Researcher: The target is a phage protein from Cyanophyceae, possibly a single domain of it: MKIQILTIEATLEKGTFKVVVLVGEKQHKFTMKVESVTVANREVQVTNGDDNFSEVFRFNQIGASDICKLVAKIYNNQVVELPADLGEFYLEKTKSALL

The starting binder is a nanobody, numbered sequentially along its chain: QVQLVESGGGLVQAGGSLRLSCAASGSIFSLSGLGWYRQAPGKQRELVAAINRFGYTDYADSVKGRFTISRDNAKNTVYLQMNSLKPGDTAVYYCNLEEFRGFILYDYWGQGTQVTVSS

Structure prediction before any mutation:
């Protein structure tokens, strides 16, 4: 099953993004949020999606993790090339280093 | 609660070597992504090296061939071997741990360790 992240677009709410993902031939739209907190002089960032994100990726934790990583990168002002092919995630050795 | 403790920083002459360690607790380390970032004064924090749970690595262009990231899942420790150090490598180095659970990504950061490379 092919997974491709098409867009990650900032919204008016800081840290909130509209994310469009192609799973097979079907497009899915998610609202995802990044929050940053400081705990005991260290930073913790939390990236999550809406209920639809959890339902769509219920059996694909690697795909869900990769999407969260790309959203977090955009939140942190890192360059992310889109569309991004998350691929046949059990077949692609090099894609998993997308930190 | 996840805790990250960096060690191994210090002062070294150009051309020298250092090995940074980051010991993690409170996480499922073998399922986590790990990285080293650095921040020099007046610059943004930048990725130096990353290693995922499958052992695939990525490096900043400026350190390829000189730095090696590795992980020891039995010791819950990630390492950065830094060889052929240059004054431009001077920075605070931060350990990063990425933990994904319950469809939520958690990014934890250490407090940092100073690396100073003298001419």
């Amino acid at each position: 099953m092919k997974i491709q992240i098409l867009t990650i677009e900032a919204t008016l709410e800081k840290g909130t993004f509209k994310v469009v993902v192609l799973v097979g031939e079907k497009q899915h739209k998610f609202t995802m949020k990044v929050e940053s907190v400081t705990v005991a002089n260290r930073e913790v960032q939390v990236t999550n999606g809406d209920d639809n994100f959890s339902e769509v990726f219920r059996f694909n934790q690697i795909g869900a993790s990769d999407i969260c990583k790309l959203v977090a990168k955009i939140y942190n002002n890192q360059v992310v090339e889109l569309p991004a092919d998350l691929g046949e995630f059990y077949l692609e050795k090099t894609k998993s280093a997308l930190l | 609660q996840v805790q990250l403790v960096e060690s191994g920083g210090g002062l070294v002459q150009a051309g020298g070597s250092l090995r940074l360690s980051c010991a993690a607790s409170g996480s499922i380390f073998s399922l986590s992504g790990l990285g080293w970032y650095r921040q020099a004064p007046g610059k943004q924090r930048e990725l130096v090296a990353a290693i995922n749970r499958f052992g695939y690595t990525d490096y900043a262009d400026s350190v390829k061939g000189r730095f090696t990231i590795s992980r020891d899942n039995a010791k819950n420790t990630v390492y950065l071997q830094m060889n052929s150090l240059k004054p431009g490598d001077t920075a605070v180095y931060y350990c990063n741990l990425e933990e994904f659970r319950g469809f939520i990504l958690y990014d934890y950061w250490g407090q940092g360790t100073q690396v100073t490379v003298s001419s």

Modeller: Every structure and outcome here comes from prediction, and none from a binding measurement.

Researcher: What happens with I104T, in the binder's CDR3?

Modeller: The modelled interaction gets stronger, and this variant becomes the template. Ile104 only packs against Asn48, on a strand of the target. Thr104 keeps that packing and adds a hydrogen bond to it. Threonine is branched like isoleucine but carries a hydroxyl, which probably makes it a better partner for a polar amide. In the binder's framework, Tyr37 and Leu47 also come to rest against the target's Gln78, and Trp109 against its Gln45.

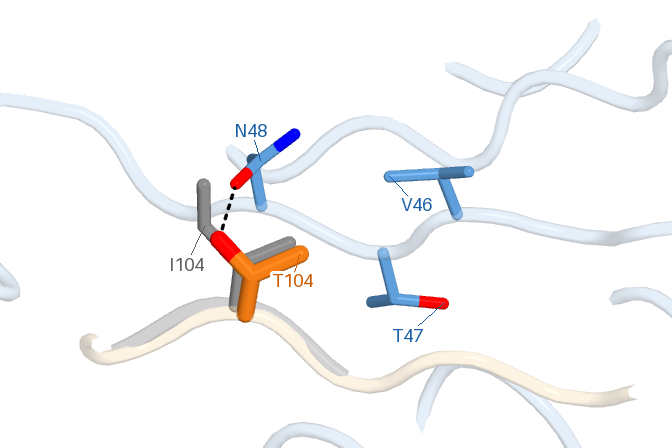
The I104T swap beside the target's Val46, Thr47 and Asn48, with the old side chain gray, the new one orange and target residues blue. Here and below, any dashes link polar atoms that lie close in one sampled model; the text follows the consensus of the predictions, so the two can differ.

Researcher: And Y108L, further along CDR3?

Modeller: That makes the modelled interaction much weaker, so Tyr108 stays. Its ring lies against Val44 on the target strand, whereas leucine loses that contact and only grazes the target's Glu43. The binder's Leu105 and Asp107 pick up some packing, but it does not compensate. A broad aromatic ring seems to cover the valine in a way the smaller leucine cannot.

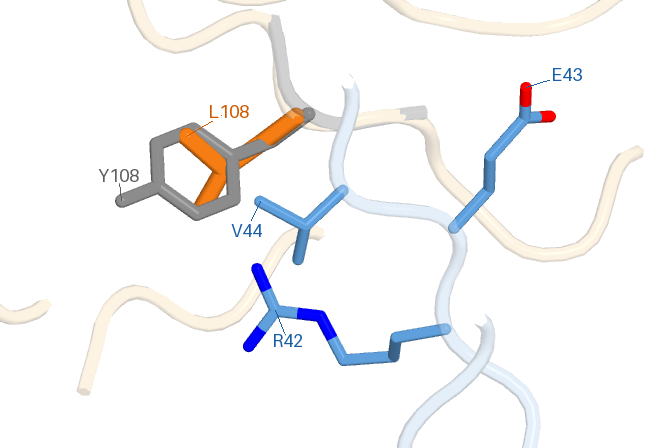
The Y108L swap with the target's Arg42, Glu43 and Val44.

Researcher: What about D107E in the same loop?

Modeller: The modelled interaction weakens, and the template keeps Asp107. Either residue makes a backbone hydrogen bond to the backbone of the target's Gln45. The differences lie elsewhere: the binder's Glu98 gains a salt bridge to the target's Lys69, but its Tyr37 and Leu47 lose their hold on the target's Gln78. The longer acid may disturb how the framework sits, though that link is an inference.

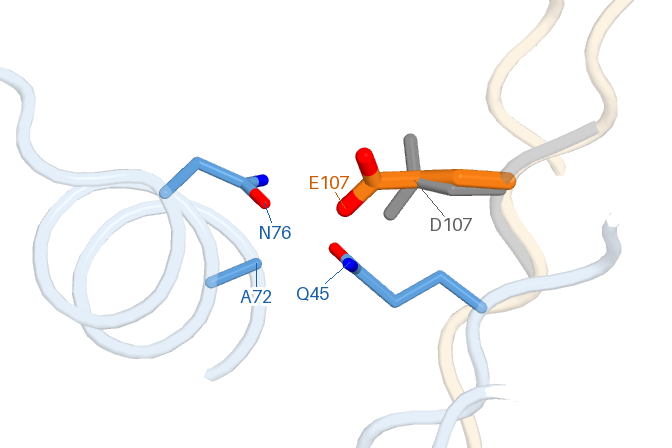
The D107E swap with the target's Gln45, Ala72 and Asn76.

Researcher: How does Y106F, also in CDR3, compare?

Modeller: It leaves the modelled interaction about the same and is not carried forward. Tyrosine and phenylalanine both pack against Val46 on the target strand. The ring appears to supply this nonpolar contact, with little help from the hydroxyl.

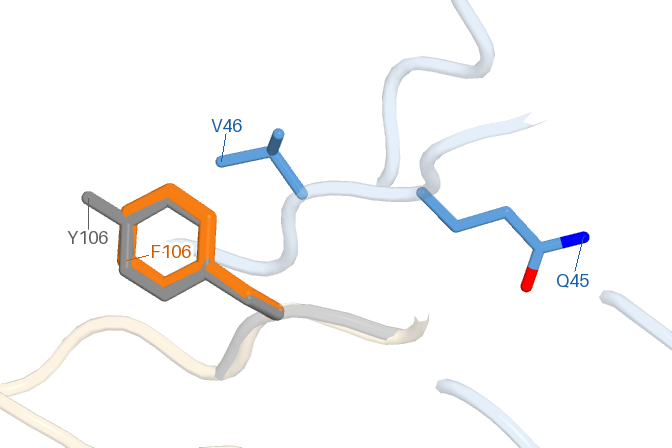
The Y106F swap with the target's Gln45 and Val46.

Researcher: What does T104D do?

Modeller: It gives a weaker modelled interaction, so Thr104 remains. Aspartate loses both the hydrogen bond and the packing with the target's Asn48, and lies against its Val46 instead. The binder's neighbouring Phe103 also loses contact with the target's Gln61. Polarity alone is evidently not enough, and a charge is probably a poor neighbour for valine.

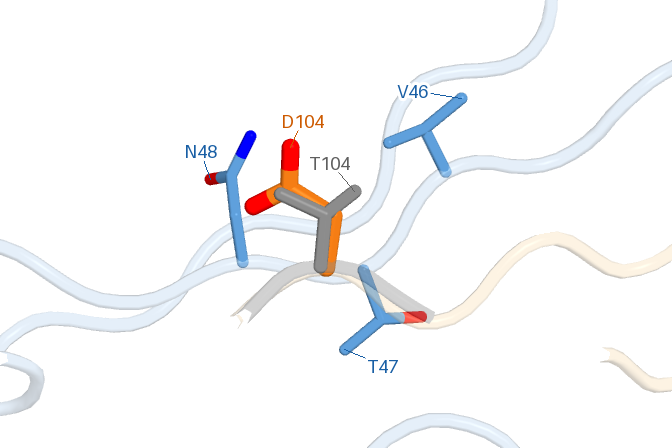
The T104D swap with the target's Val46, Thr47 and Asn48.

Researcher: And L105A, one residue along?

Modeller: There is little change in the modelled interaction, and the template keeps Leu105. Leucine hydrogen-bonds through its backbone to the target's Thr47, while packing against Cys68 and Lys69 on a target helix. Alanine retains the backbone bond and the Cys68 contact but no longer reaches Lys69. Elsewhere, the binder's Asp58 meets the target's Leu99, and its Tyr37 loses packing against the target's Gln78. Leucine's full bulk seems dispensable.

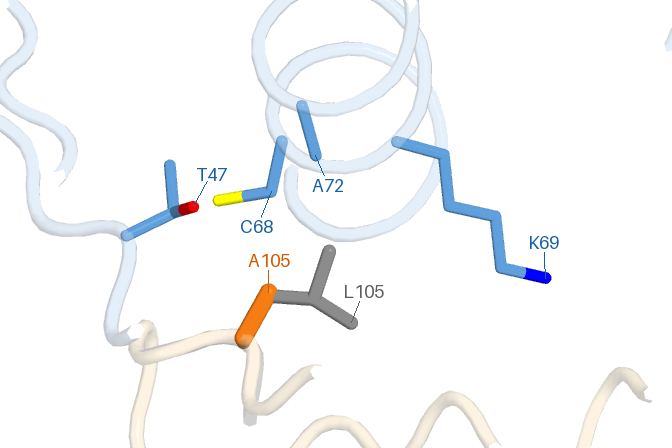
The L105A swap with the target's Thr47, Cys68, Lys69 and Ala72.

Researcher: What comes of F54Y, in CDR2?

Modeller: The modelled interaction holds roughly steady, and Phe54 stays. Neither ring makes a consistent contact with the target in this comparison, so the added hydroxyl has no obvious partner.

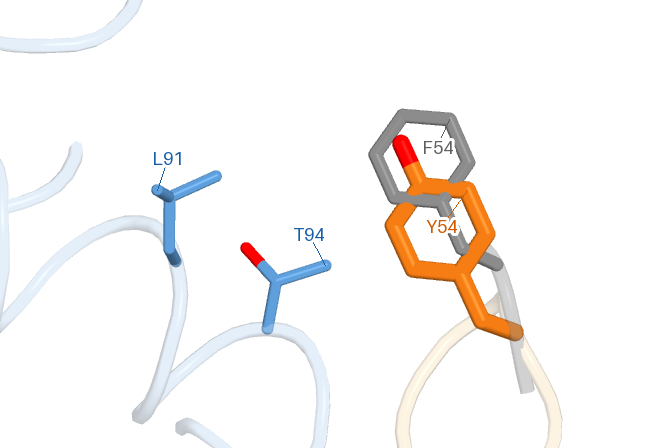
The F54Y swap with the target's Leu91 and Thr94.

Researcher: How does Y108P fare, back in CDR3?

Modeller: The modelled interaction becomes far weaker, and the swap is dropped. With Tyr108 the binder packs against the target's Val44, but with proline the prediction cannot place it reliably, so there are no new contacts to interpret. Proline removes the aromatic ring and constrains the backbone. That could upset the binder's residues 107 and 109 on either side, which both pair with the backbone of the target strand.

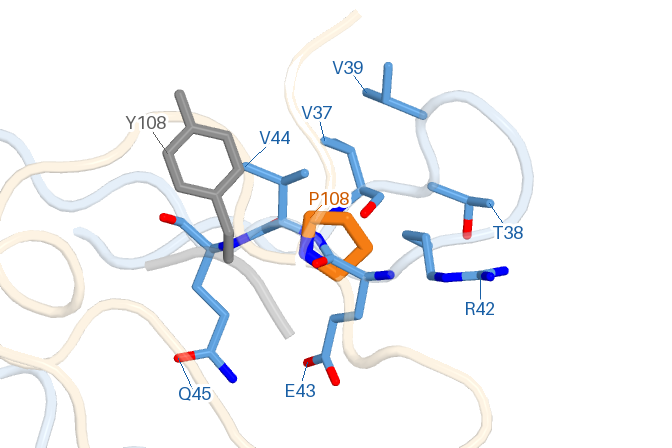
The Y108P variant laid onto the earlier design's pose, with target residues including Arg42, Glu43, Val44 and Gln45.

Researcher: What about D107I?

Modeller: This swap strengthens the modelled interaction, and the template now carries Ile107 along with Thr104. Isoleucine makes the same backbone hydrogen bond to the target's Gln45 as aspartate, so the contacts do not explain the gain. Since both acids do less well, an uncharged side chain may suit this spot. Isoleucine's branched shape also favors an extended backbone, which could help it pair with the target strand.

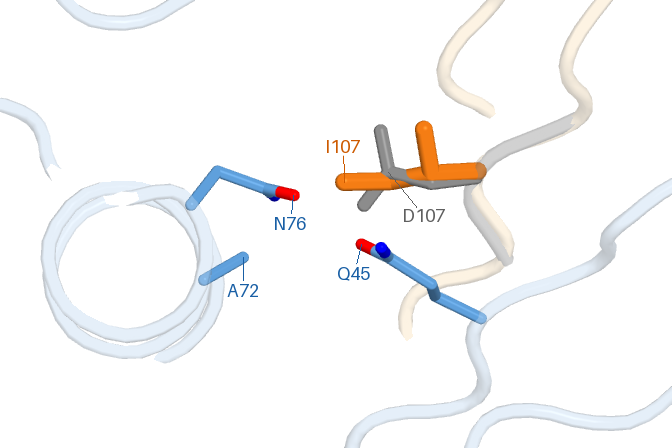
The D107I swap with the target's Gln45, Ala72 and Asn76.

Researcher: And T104L on that template?

Modeller: The modelled interaction is weaker, so threonine is kept. Leu104 packs against the target's Val46 as well as Asn48, but gives up the hydrogen bond to Asn48. Isoleucine, aspartate and leucine all lack that bond and all trail threonine, which suggests it is worth more than extra nonpolar surface.

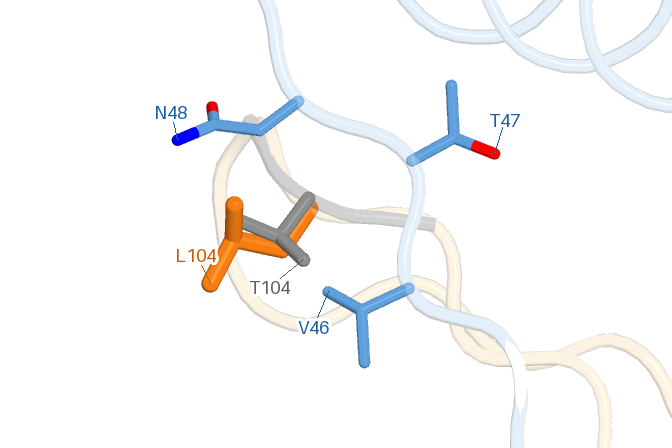
The T104L swap with the target's Val46, Thr47 and Asn48.

Researcher: What does Y56L do in CDR2?

Modeller: It makes no real difference to the modelled interaction, and Tyr56 remains. Tyrosine packs against Lys93, near the target's C-terminus, while leucine touches the adjacent Thr94. One contact seems to stand in for the other.

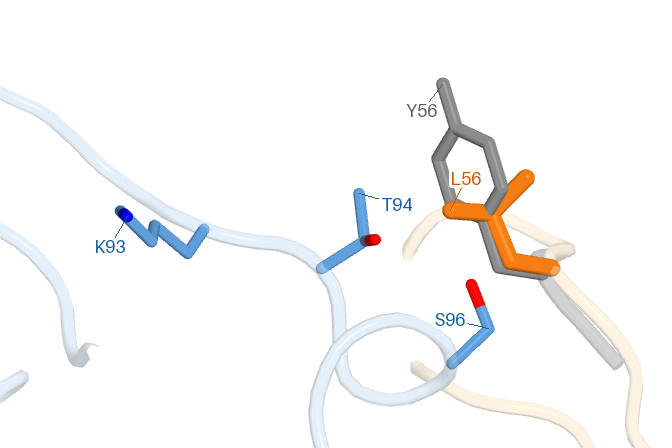
The Y56L swap with the target's Lys93, Thr94 and Ser96.

Researcher: And I51V, in the same loop?

Modeller: The modelled interaction is essentially unchanged, so the template keeps Ile51. Both side chains only brush the target's Leu99, and trimming a carbon from so marginal a contact would be expected to matter little.

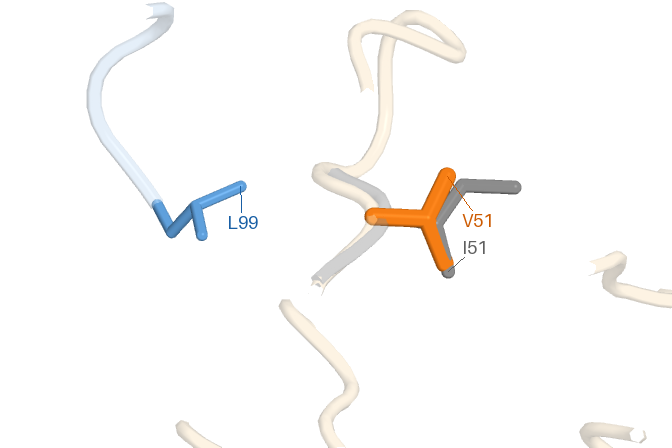
The I51V swap with the target's Leu99.

Researcher: How about Y56I?

Modeller: Again the modelled interaction stays about level, and the swap is not adopted. Isoleucine rests against the target's Glu92, where tyrosine meets its Lys93. Each side chain tried here finds a different neighbour with a similar result, so this position does not appear to need a precise fit.

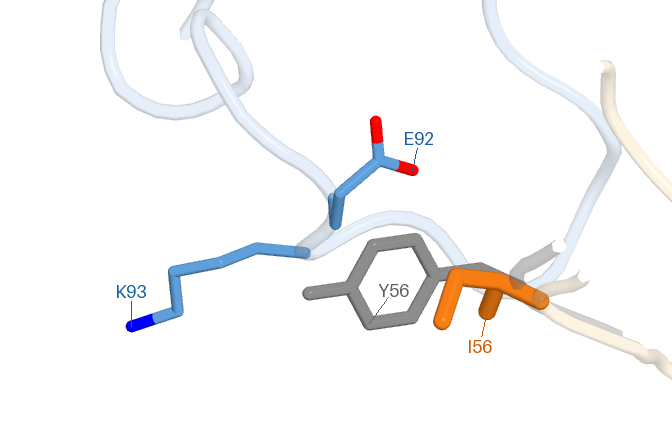
The Y56I swap with the target's Glu92 and Lys93.

Researcher: What happens with F54L?

Modeller: No clear change in the modelled interaction follows, and Phe54 is retained. In the present template its ring packs against Tyr90, in a target loop, while leucine finds no lasting contact. That aromatic pairing apparently contributes little.

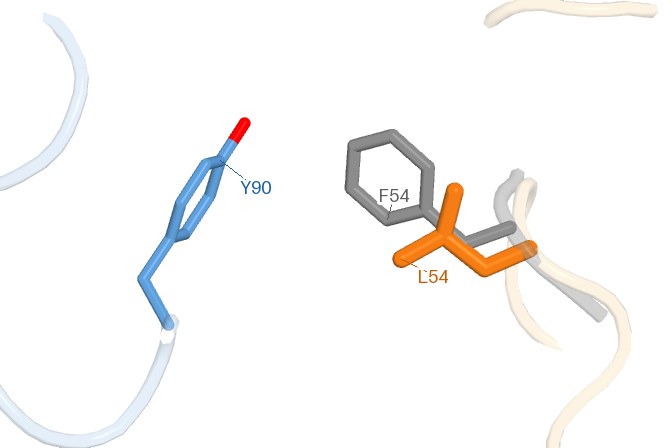
The F54L swap with the target's Tyr90.

Researcher: And F100Y, in CDR3?

Modeller: The modelled interaction comes out much the same, so Phe100 stays. Phenylalanine lies on the target helix against Ala64, Ser65 and Cys68. Tyrosine keeps Ala64 and Ser65, loses Cys68, and both packs against and hydrogen-bonds to the target's Gln61. The gain and loss may cancel, so a new hydrogen bond need not bring an advantage.

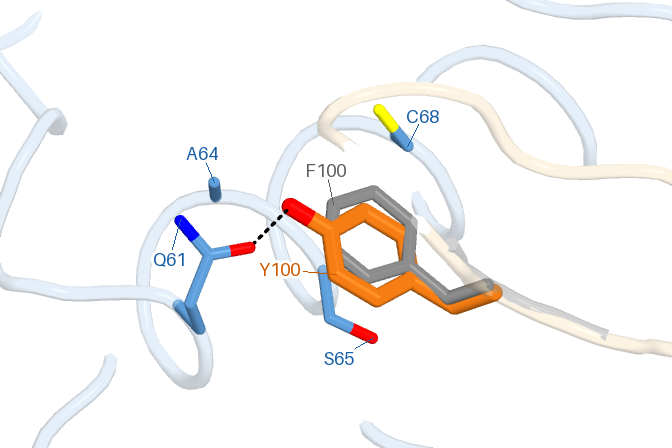
The F100Y swap with the target's Gln61, Ala64, Ser65 and Cys68.

Researcher: What does L105D do?

Modeller: It weakens the modelled interaction sharply, and Leu105 is kept. The binder shifts its pose, the backbone bond to the target's Thr47 is lost, and aspartate only skims the Cys68 and Lys69 that leucine packs against. Because alanine is tolerated, lost bulk is unlikely to be the cause. More plausibly, a charge is costly to bury between the target's strand and helix, even with a lysine nearby.

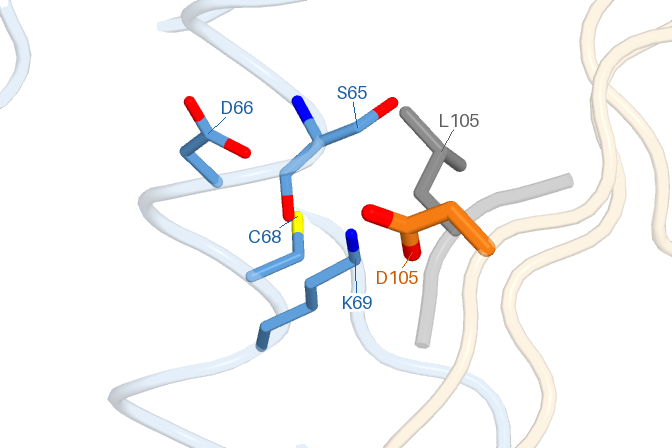
The L105D swap, with the old binder laid onto the new pose, beside the target's Ser65, Asp66, Cys68 and Lys69.

Researcher: Which design is the best overall?

Modeller: The I104T/D107I variant, whose modelled interaction is far stronger than that of the starting nanobody and whose interface is predicted with confidence. Its sequence is: QVQLVESGGGLVQAGGSLRLSCAASGSIFSLSGLGWYRQAPGKQRELVAAINRFGYTDYADSVKGRFTISRDNAKNTVYLQMNSLKPGDTAVYYCNLEEFRGFTLYIYWGQGTQVTVSS

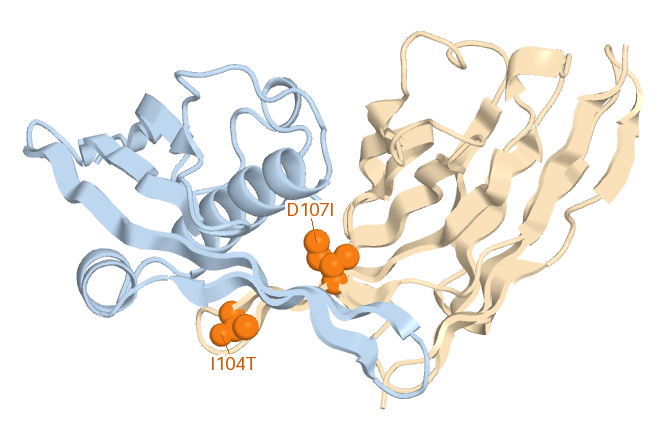
The whole final complex, with the target pale blue, the binder pale orange and the side chains that differ from the start as orange spheres.

Researcher: What does this target want from a binder?

Modeller: The predictions favor a CDR3 that runs alongside the target's strand, with binder residues 105, 107 and 109 pairing with the backbone of Thr47, Gln45 and Glu43. On the binder, they favor threonine at 104 to hydrogen-bond with the target's Asn48, a nonpolar leucine or alanine at 105, and isoleucine over an acid at 107. An aromatic ring at 106 covers the target's Val46, and tyrosine at 108 covers its Val44.

Against the target's helices, the binder's position 100 accepts phenylalanine or tyrosine, while Phe103 packs against the target's Ser54, Phe57, Arg58, Gln61 and Ala64. The framework adds a salt bridge from Arg45 to the target's Glu43 and a hydrogen bond from Tyr37 to its Gln78. Phe103 and these framework residues are never swapped, so their needs are untested. CDR2 positions 51, 54 and 56 tolerate the swaps tried but gain nothing clear from them.

The predictions disfavor acids at binder positions 104, 105 and 107, and nonpolar replacements for Thr104. Above all, they argue against aspartate at 105 and against leucine or proline in place of Tyr108.